The target was a spore coat protein from Paenibacillus, possibly a single domain of it. Its binding site was a largely helical surface where charged side chains lay among leucines, alanines and threonines.

Target sequence: MDCDQNGQECGVTPEETKALLEQYLEDETEMLRSYTILAERIHHDNGLKTRLYNFAEGNAKRSKQLQEELEKYE

Starting antibody Fv: VH: QVQLVQSGAEVRKPGASVTVSCKTSGYTFTSHDMVWVRQAPGQGLEWMGVIIPRFDYAYFAQKFKGRVTLTRDTSTSTVFMELSSLRSDDTAIYYCARNAPYEILPTGGQFIKFWGQGTLVTVSS VL: DIVMTQSPLSLPVTPGEAASISCRSSQSLVKRNGYSILDWYLQKPGQSPQLLIYLASNRDTGVPHRFSGSGSGTEFTLKISRVEAEDVGVYYCMQSGPKGTFGQGTKVEIK

Computed backbone of the complex, before any changes:
């Protein structure tokens, strides 16, 4: 977390960036499925059901965008 | 009754592409994911990828990235699997399959319960 | 990628005997809710695969009680308490996360 104060650059390498984006894509995909599964099982609260599907849709959109970014590292 | 009916056998030369269709009935098409699995002659099952029709989102095993495409047509309840740049080792039976009802799934597992009949794709020179 | 390793790969049995198939994953399959996302499938000769066990130990509808699954984390076992002739085929374990992985298969046959 802390930067080295020797004047060395703080940040992430392209290799570290790829690894983090791959992990985030995996996380988004897992949450997409989890929200969808829960939404399908809710029969008593249509508002929450709809909200969970909207969350899953957001996961899908971000997953597609992450896939596009990761193609740059191929 | 949940049914997954696949298109017929295909023969292709190396370097070509093939499309296998999977027409569904007996459930709401957008309510479940569709997994694709293949099996080369005398070999085991190999997970290829999945499409989530509700969001038109698909992802694949690393081995197939760049060569496989999954698309869907909600008006006909059909998924299409296209495999490009075919090689002889792509000769296999290709299955579409659907997970169990989400109401049974306590987590994000796949639980592949309903399978199509399989489509033989033969790649030979 | 998660690697699934089955043993044995071939299992000849006499009808009425018990059979045991092992499956090992390269990573823990336990999710935060405590379930292990490990399924078992049977592919009978000339047929599509069929689901037997989901979440390590739950029998799918219609699966005979002679089939039982156990294990958690990285090591799992499918047991058939009294093998019948109709049980021949290839058994696969599968980790069923977002990107699934099958084991190599275990061919069960009557000797």
């Amino acid at each position: 977390m802390d930067c080295d104060q020797n004047g060395q650059e703080c940040g992430v390498t392209p290799e570290e960036t790829k690894a983090l984006l791959e992990q985030y894509l995996e996380d988004e995909t897992e949450m997409l499925r989890s929200y969808t599964i829960l939404a399908e099982r809710i029969h008593h609260d249509n508002g929450l059901k709809t909200r969970l599907y909207n969350f899953a849709e957001g996961n899908a959109k971000r997953s597609k965008q992450l896939q596009e970014e990761l193609e740059k590292y191929e | 009754q949940v049914q997954l009916v696949q298109s017929g056998a295909e023969v292709r030369k190396p370097g070509a592409s093939v499309t296998v269709s999977c027409k569904t009935s007996g459930y709401t098409f957008t309510s479940h994911d569709m997994v694709w699995v293949r099996q080369a002659p005398g070999q085991g099952l190999e997970w290829m990828g999945v499409i989530i029709p509700r969001f038109d989102y698909a992802y694949f095993a690393q081995k197939f990235k760049g060569r496989v495409t999954l698309t869907r047509d909600t008006s006909t309840s059909t998924v299409f699997m296209e495999l490009s740049s075919l090689r002889s080792d792509d000769t296999a039976i290709y299955y579409c399959a659907r997970n169990a009802p989400y109401e049974i799934l306590p987590t994000g597992g796949q639980f592949i319960k309903f399978w199509g009949q399989g489509t033989l794709v033969t790649v030979s020179s | 990628d998660i690697v699934m390793t089955q043993s044995p790969l071939s299992l000849p049995v006499t009808p009425g005997e018990a059979a045991s198939i092992s499956c090992r994953s390269s990573q823990s399959l336990v999710k935060r809710n405590g379930y292990s996302i490990l399924d078992w499938y049977l592919q009978k000769p000339g047929q599509s695969p069929q689901l037997l066990i989901y979440l390590a130990s739950n029998r799918d509808t219609g699966v005979p009680h002679r089939f039982s699954g156990s294990g958690s984390g990285t090591e799992f076992t499918l047991k058939i308490s009294r093998v019948e002739a109709e049980d021949v085929g290839v058994y696969y374990c599968m980790q069923s996360g977002p990107k699934g992985t099958f084991g190599q298969g275990t061919k069960v046959e009557i000797k």

Structures and effects on binding were all computed rather than measured, each verdict reflecting how a structure prediction model rated the interface. Numbering runs sequentially along each chain; binder residues carry VH or VL, and all others belong to the target.

The first variant, VH p.Tyr57Ser/p.Tyr59Gln, replaced two CDR-H2 rings with smaller polar groups. VH Tyr57 had hydrogen-bonded to Thr29 and lain against Leu32, Ser63 and Lys64, while VH Tyr59 rested on Thr29. The modelled interface deteriorated sharply. The antibody could not be placed reliably, suggesting that one or both rings helped seat it. The starting Fv remained the working design.

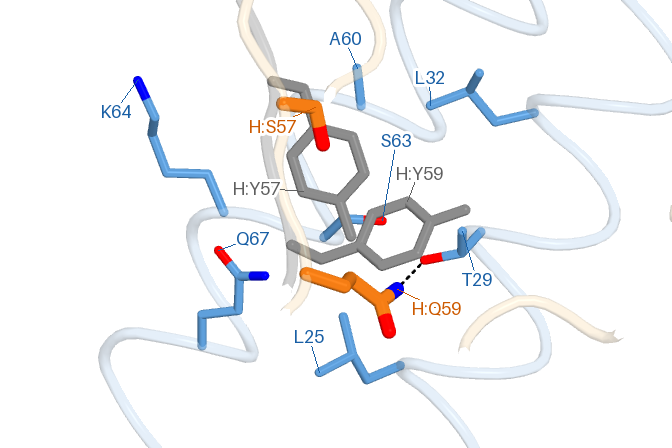
VH p.Tyr57Ser/p.Tyr59Gln, with old side chains gray, new ones orange, and target residues including Thr29, Leu32 and Lys64 blue. In every panel, a dashed line is a polar contact in that particular model; some don't hold up in repeat predictions, and the text doesn't count them.

VH p.Tyr57His/p.Gly108His changed the same tyrosine at Thr29, along with a CDR-H3 glycine whose backbone hydrogen-bonded to Arg33. The pair greatly underperformed in silico. No dependable binding geometry emerged, so neither histidine could be singled out.

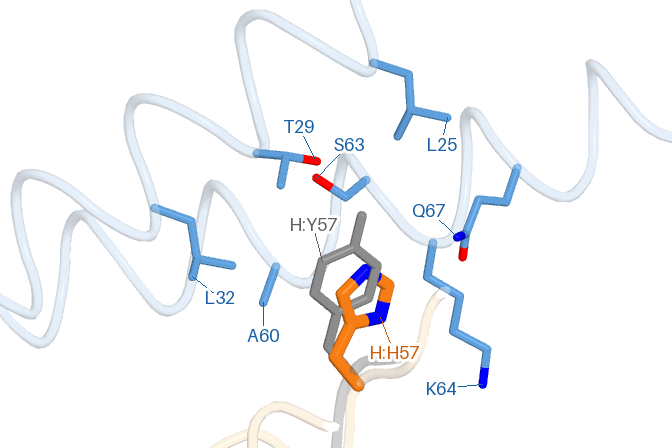
VH p.Tyr57His beside Thr29, Leu32, Ser63 and Lys64.

In VH p.Asp56Trp/p.Tyr102Ser, the outgoing aspartate had made a backbone hydrogen bond with Lys64, and the tyrosine had covered Thr36, Ile37 and Glu40. These edits were expected to reduce affinity severely. The complex was again uncertain; added bulk, lost aromatic packing or both may have been responsible.

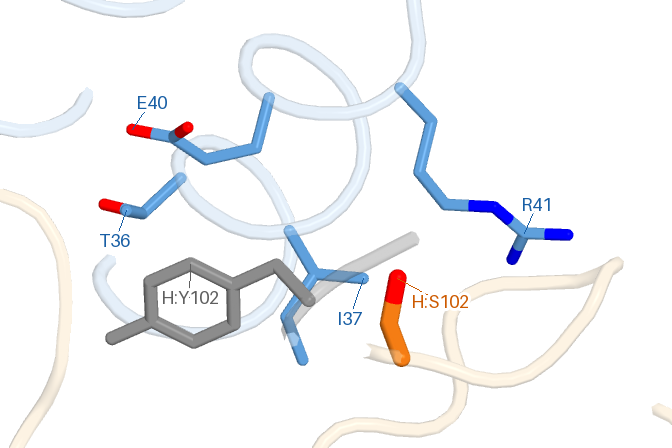
VH p.Tyr102Ser, overlaid on the earlier design's pose, with Thr36, Ile37, Glu40 and Arg41.

VH p.Arg54Asp reversed the charge of a residue that formed a salt bridge with Glu40 and leaned on Tyr53. It underperformed in silico. The aspartate found no stable partner, and contacts from VH Tyr102 to Ile37 and Glu40, and from VH Gly109 to Arg33, disappeared. Acidic Glu40 probably favored a positive neighbor.

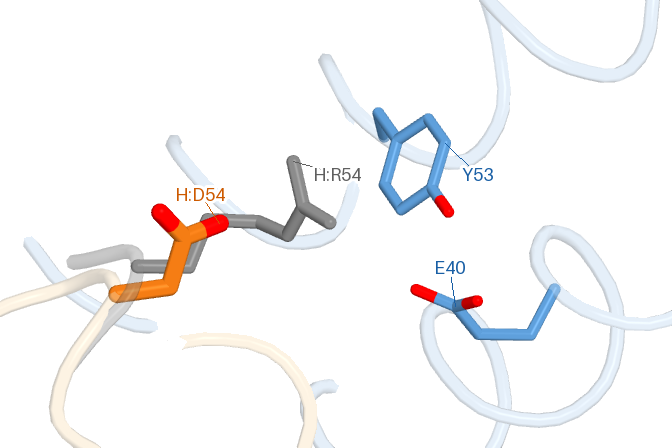
VH p.Arg54Asp with Glu40 and Tyr53.

In CDR-H1, VH p.Asp33Tyr replaced a salt-bridge partner of Arg33. The modelled interface deteriorated. The tyrosine lay against Arg33 and hydrogen-bonded to it, but a neutral ring apparently could not make up for the charge pair. VH Tyr102 and VH Gly109 also lost contacts, despite gains elsewhere.

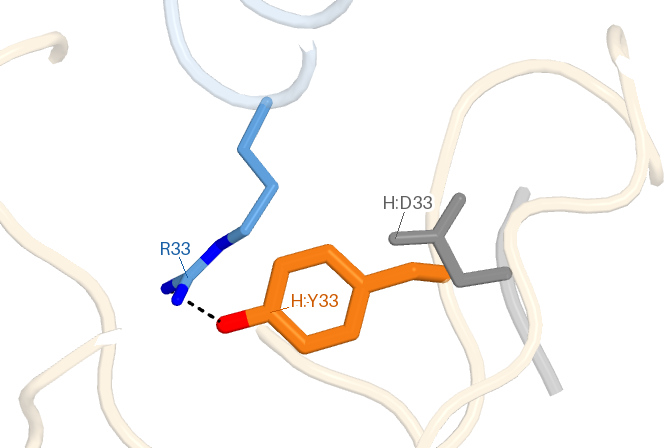
VH p.Asp33Tyr next to Arg33.

VH p.Leu105Ser shortened a CDR-H3 residue that touched Ile37 and made a backbone hydrogen bond with Arg41. Predicted affinity was essentially unchanged, and the edit was not kept. The serine only grazed Ile37, while Arg33 exchanged its bonds to VH Gly108 and VH Gly109 for bonds to VH Tyr59 and VH Gln110, perhaps evening out the losses.

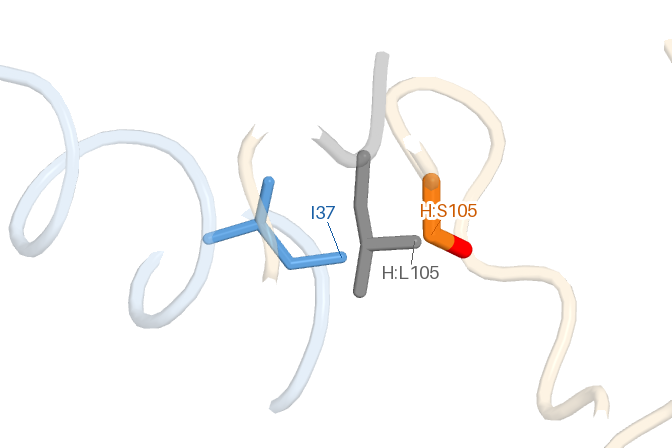
VH p.Leu105Ser near Ile37.

VH p.Arg54Asp/p.Tyr102Arg removed the arginine that met Glu40 and Tyr53, and introduced one where tyrosine had covered Thr36, Ile37 and Glu40. The combination was expected to reduce affinity. VH Arg102 reached Ile37 and Glu40 without forming a salt bridge, and VH Asp54 made no lasting contact. Relocating the positive charge seemingly did not restore its function.

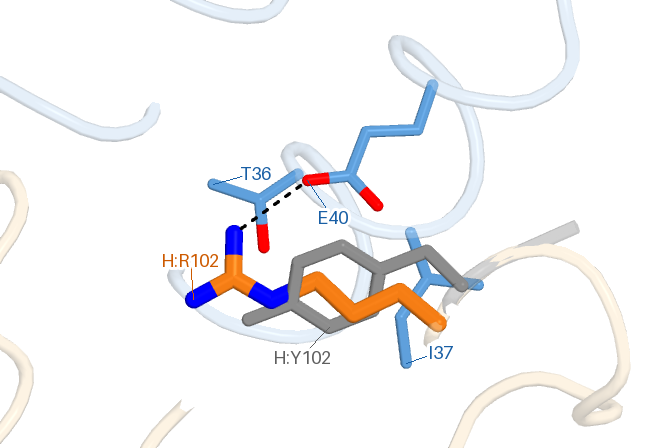
VH p.Tyr102Arg with Thr36, Ile37 and Glu40.

VH p.Ile52Phe enlarged a CDR-H2 side chain that rested on Leu32. The modelled interface improved, and this variant became the working design. The phenylalanine spanned Thr29, Leu32 and Arg33, while VH Tyr57 gained packing against Thr29 and VH Tyr59 against Leu25. The broader ring likely filled the space along the helix more completely, outweighing some lost CDR-H3 contacts.

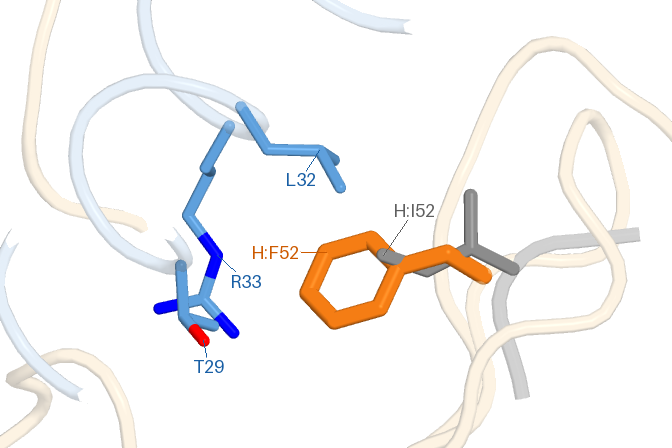
VH p.Ile52Phe beside Thr29, Leu32 and Arg33.

VH p.Val50Ser/p.Pro106Ala altered a valine that brushed Arg33 and a proline in light contact with Ile37, Leu38 and Arg41. In silico, it underperformed the working design. Neither replacement engaged the target consistently, and VH Tyr59 left Leu25, although VL gained contacts with Arg33. The original residues may have supported loop shape, but the contacts offered no clear explanation.

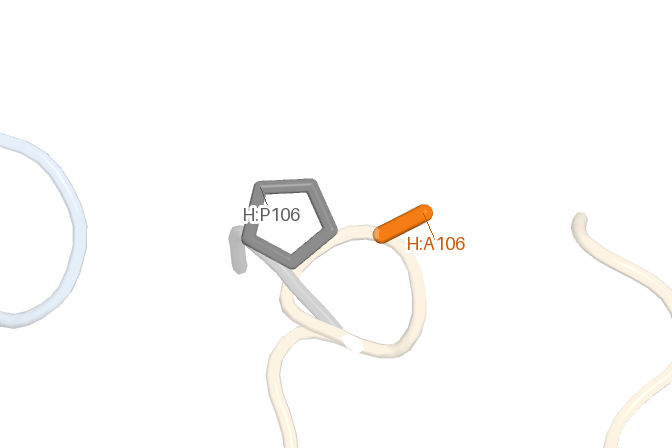
VH p.Pro106Ala, with the old binder overlaid on the new pose and no target residue near enough to draw.

VH p.Tyr57Val/VL p.Arg32Leu exchanged the tyrosine contacting Thr29, Leu32, Ser63 and Lys64, plus a CDR-L1 arginine with no regular target partner. A large reduction in affinity was expected. The valine reached only Ala60 and Lys64, and the leucine stayed unengaged. Losing the tyrosine's reach and hydrogen bond was the likelier cause, though the edits were not separated.

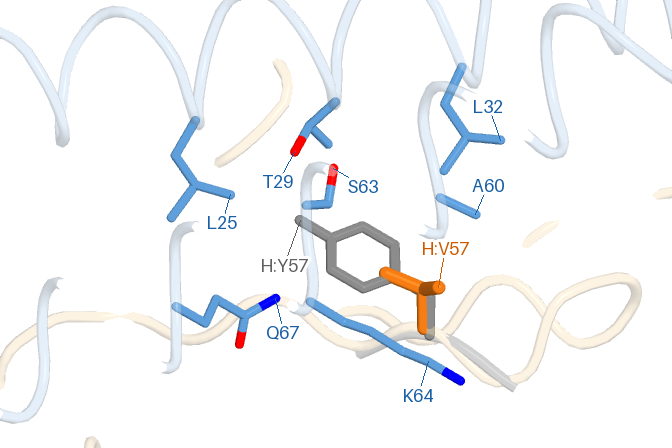
VH p.Tyr57Val with Thr29, Leu32, Ala60 and Lys64.

Next came VH p.Phe55Tyr/p.Thr107Pro. The phenylalanine had nestled among Leu32, Ala56, Glu57 and Ala60, with a backbone hydrogen bond to Lys64; the threonine had touched Ser34 and Leu38. This variant outperformed the working design in silico, and both edits were carried forward. VH Tyr55 kept the old contacts and added packing and a hydrogen bond at Thr36, whereas VH Pro107 had no persistent contact. The new hydroxyl plausibly suited the polar rim of this patch, although proline might also have helped by stiffening CDR-H3.

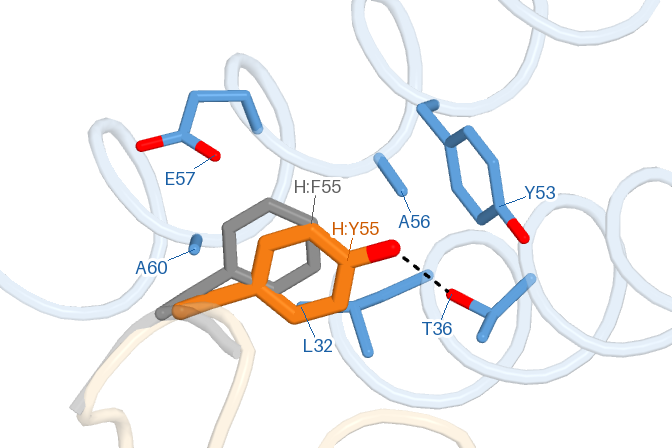
VH p.Phe55Tyr among Leu32, Thr36, Ala56, Glu57 and Ala60.

VH p.Gln110Asp/VL p.Pro98Val changed a glutamine lying against Arg33 and Ile37 and a CDR-L3 proline against Glu26, Thr29 and Glu30. The pair was expected to enhance affinity and joined the working design. VH Asp110 formed a salt bridge with Arg33 as VH Asp33 gave up its own. VL Val98 still met Thr29 and Glu30 and added a backbone hydrogen bond to the latter, possibly because valine has the amide hydrogen that proline lacks. Either edit could have driven the gain.

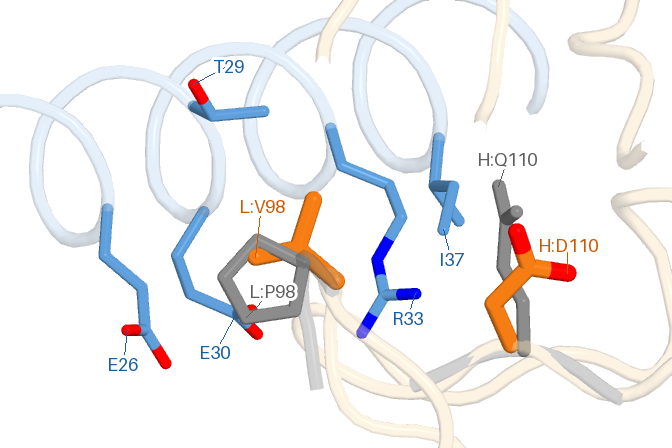
VH p.Gln110Asp/VL p.Pro98Val with Glu26, Thr29, Glu30, Arg33 and Ile37.

VH p.Tyr57Ala left a methyl group in place of the ring that bonded to Thr29 and now lay across Thr29, Leu32, Ala60, Ser63 and Lys64. The modelled interface deteriorated drastically. The alanine merely skimmed Ala60, the antibody shifted, and VH Tyr55 and VH Asp56 lost their backbone bonds with Lys64. This isolated edit suggested that the tyrosine anchored the surrounding loop.

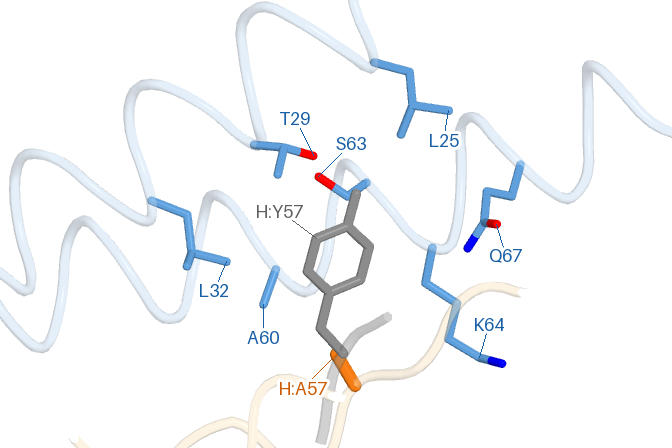
VH p.Tyr57Ala near Thr29, Leu32, Ala60 and Lys64.

VH p.Asp33Phe/p.Tyr59Phe replaced an aspartate now only marginally touching Arg33 and a tyrosine resting on Leu25, Glu26 and Thr29. It underperformed in silico by a wide margin. The binder moved: VH Phe33 met Thr29 and Arg33, which VH Phe52 lost, and VH Phe59 lay against Leu25, Ser63 and Gln67. Two rings may have competed for one patch, though the missing hydroxyl could also have mattered.

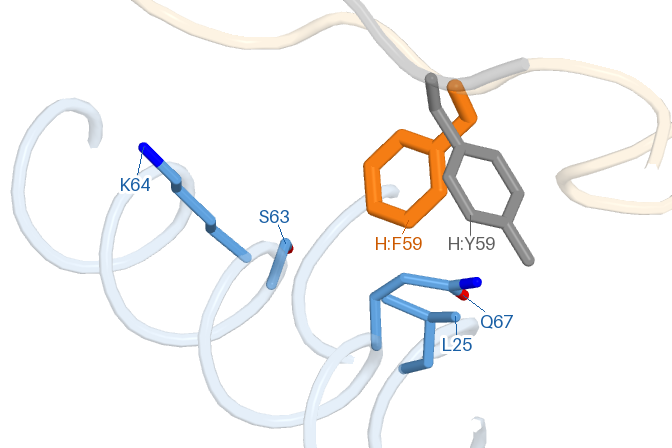
VH p.Tyr59Phe, with the old binder overlaid on the new pose, beside Leu25, Ser63, Lys64 and Gln67.

VH p.Asp56Trp, this time alone, changed a residue linked to Lys64 by a backbone hydrogen bond. It was expected to reduce affinity and was set aside. The bond survived, so the contacts did not explain the result; losing a negative charge near the lysine was one possibility.

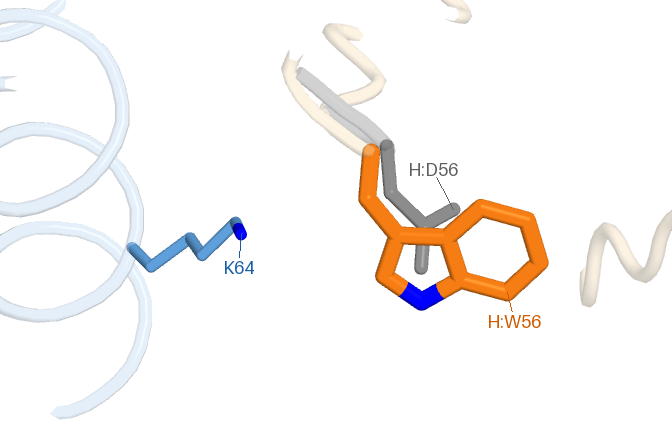
VH p.Asp56Trp next to Lys64.

The best design overall combined VH p.Ile52Phe/p.Phe55Tyr/p.Thr107Pro/p.Gln110Asp with VL p.Pro98Val. It far outperformed the starting Fv in silico, and its interface was predicted with confidence.

Final sequence: VH: QVQLVQSGAEVRKPGASVTVSCKTSGYTFTSHDMVWVRQAPGQGLEWMGVIFPRYDYAYFAQKFKGRVTLTRDTSTSTVFMELSSLRSDDTAIYYCARNAPYEILPPGGDFIKFWGQGTLVTVSS VL: DIVMTQSPLSLPVTPGEAASISCRSSQSLVKRNGYSILDWYLQKPGQSPQLLIYLASNRDTGVPHRFSGSGSGTEFTLKISRVEAEDVGVYYCMQSGVKGTFGQGTKVEIK

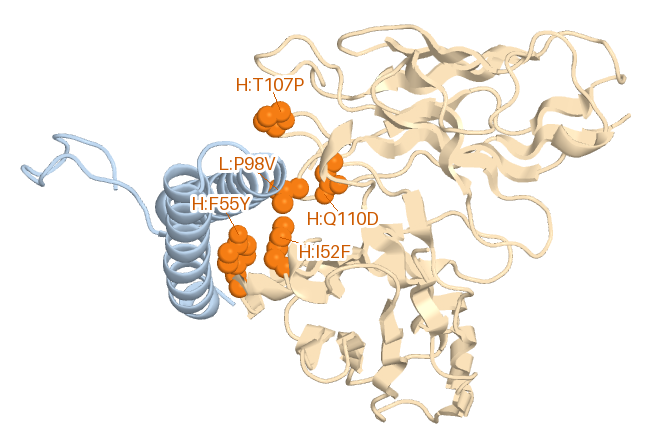
The final complex, with the target pale blue, the binder pale orange and side chains that differ from the start as orange spheres.

Against this target, the predictions favored an aromatic CDR-H2 spread over the helices: VH Phe52 across Thr29, Leu32 and Arg33, VH Tyr55 reaching Thr36, VH Tyr59 beside Leu25, and above all VH Tyr57, supplying both a broad ring and a hydrogen bond to Thr29. Around that core they favored complementary charges, with VH Arg54 facing Glu40, an acidic partner for Arg33 (finally VH Asp110), and VH Asp56 retained near Lys64. VH Tyr102 covered Ile37, Glu40 and Arg41, while VL Val98, introduced only in a paired edit, added a backbone bond at Glu30. VH position 105 tolerated serine. The changes to avoid, by these predictions, were shrinking VH Tyr57, reversing the charge at VH position 54, and placing bulky aromatics at VH positions 33 or 56.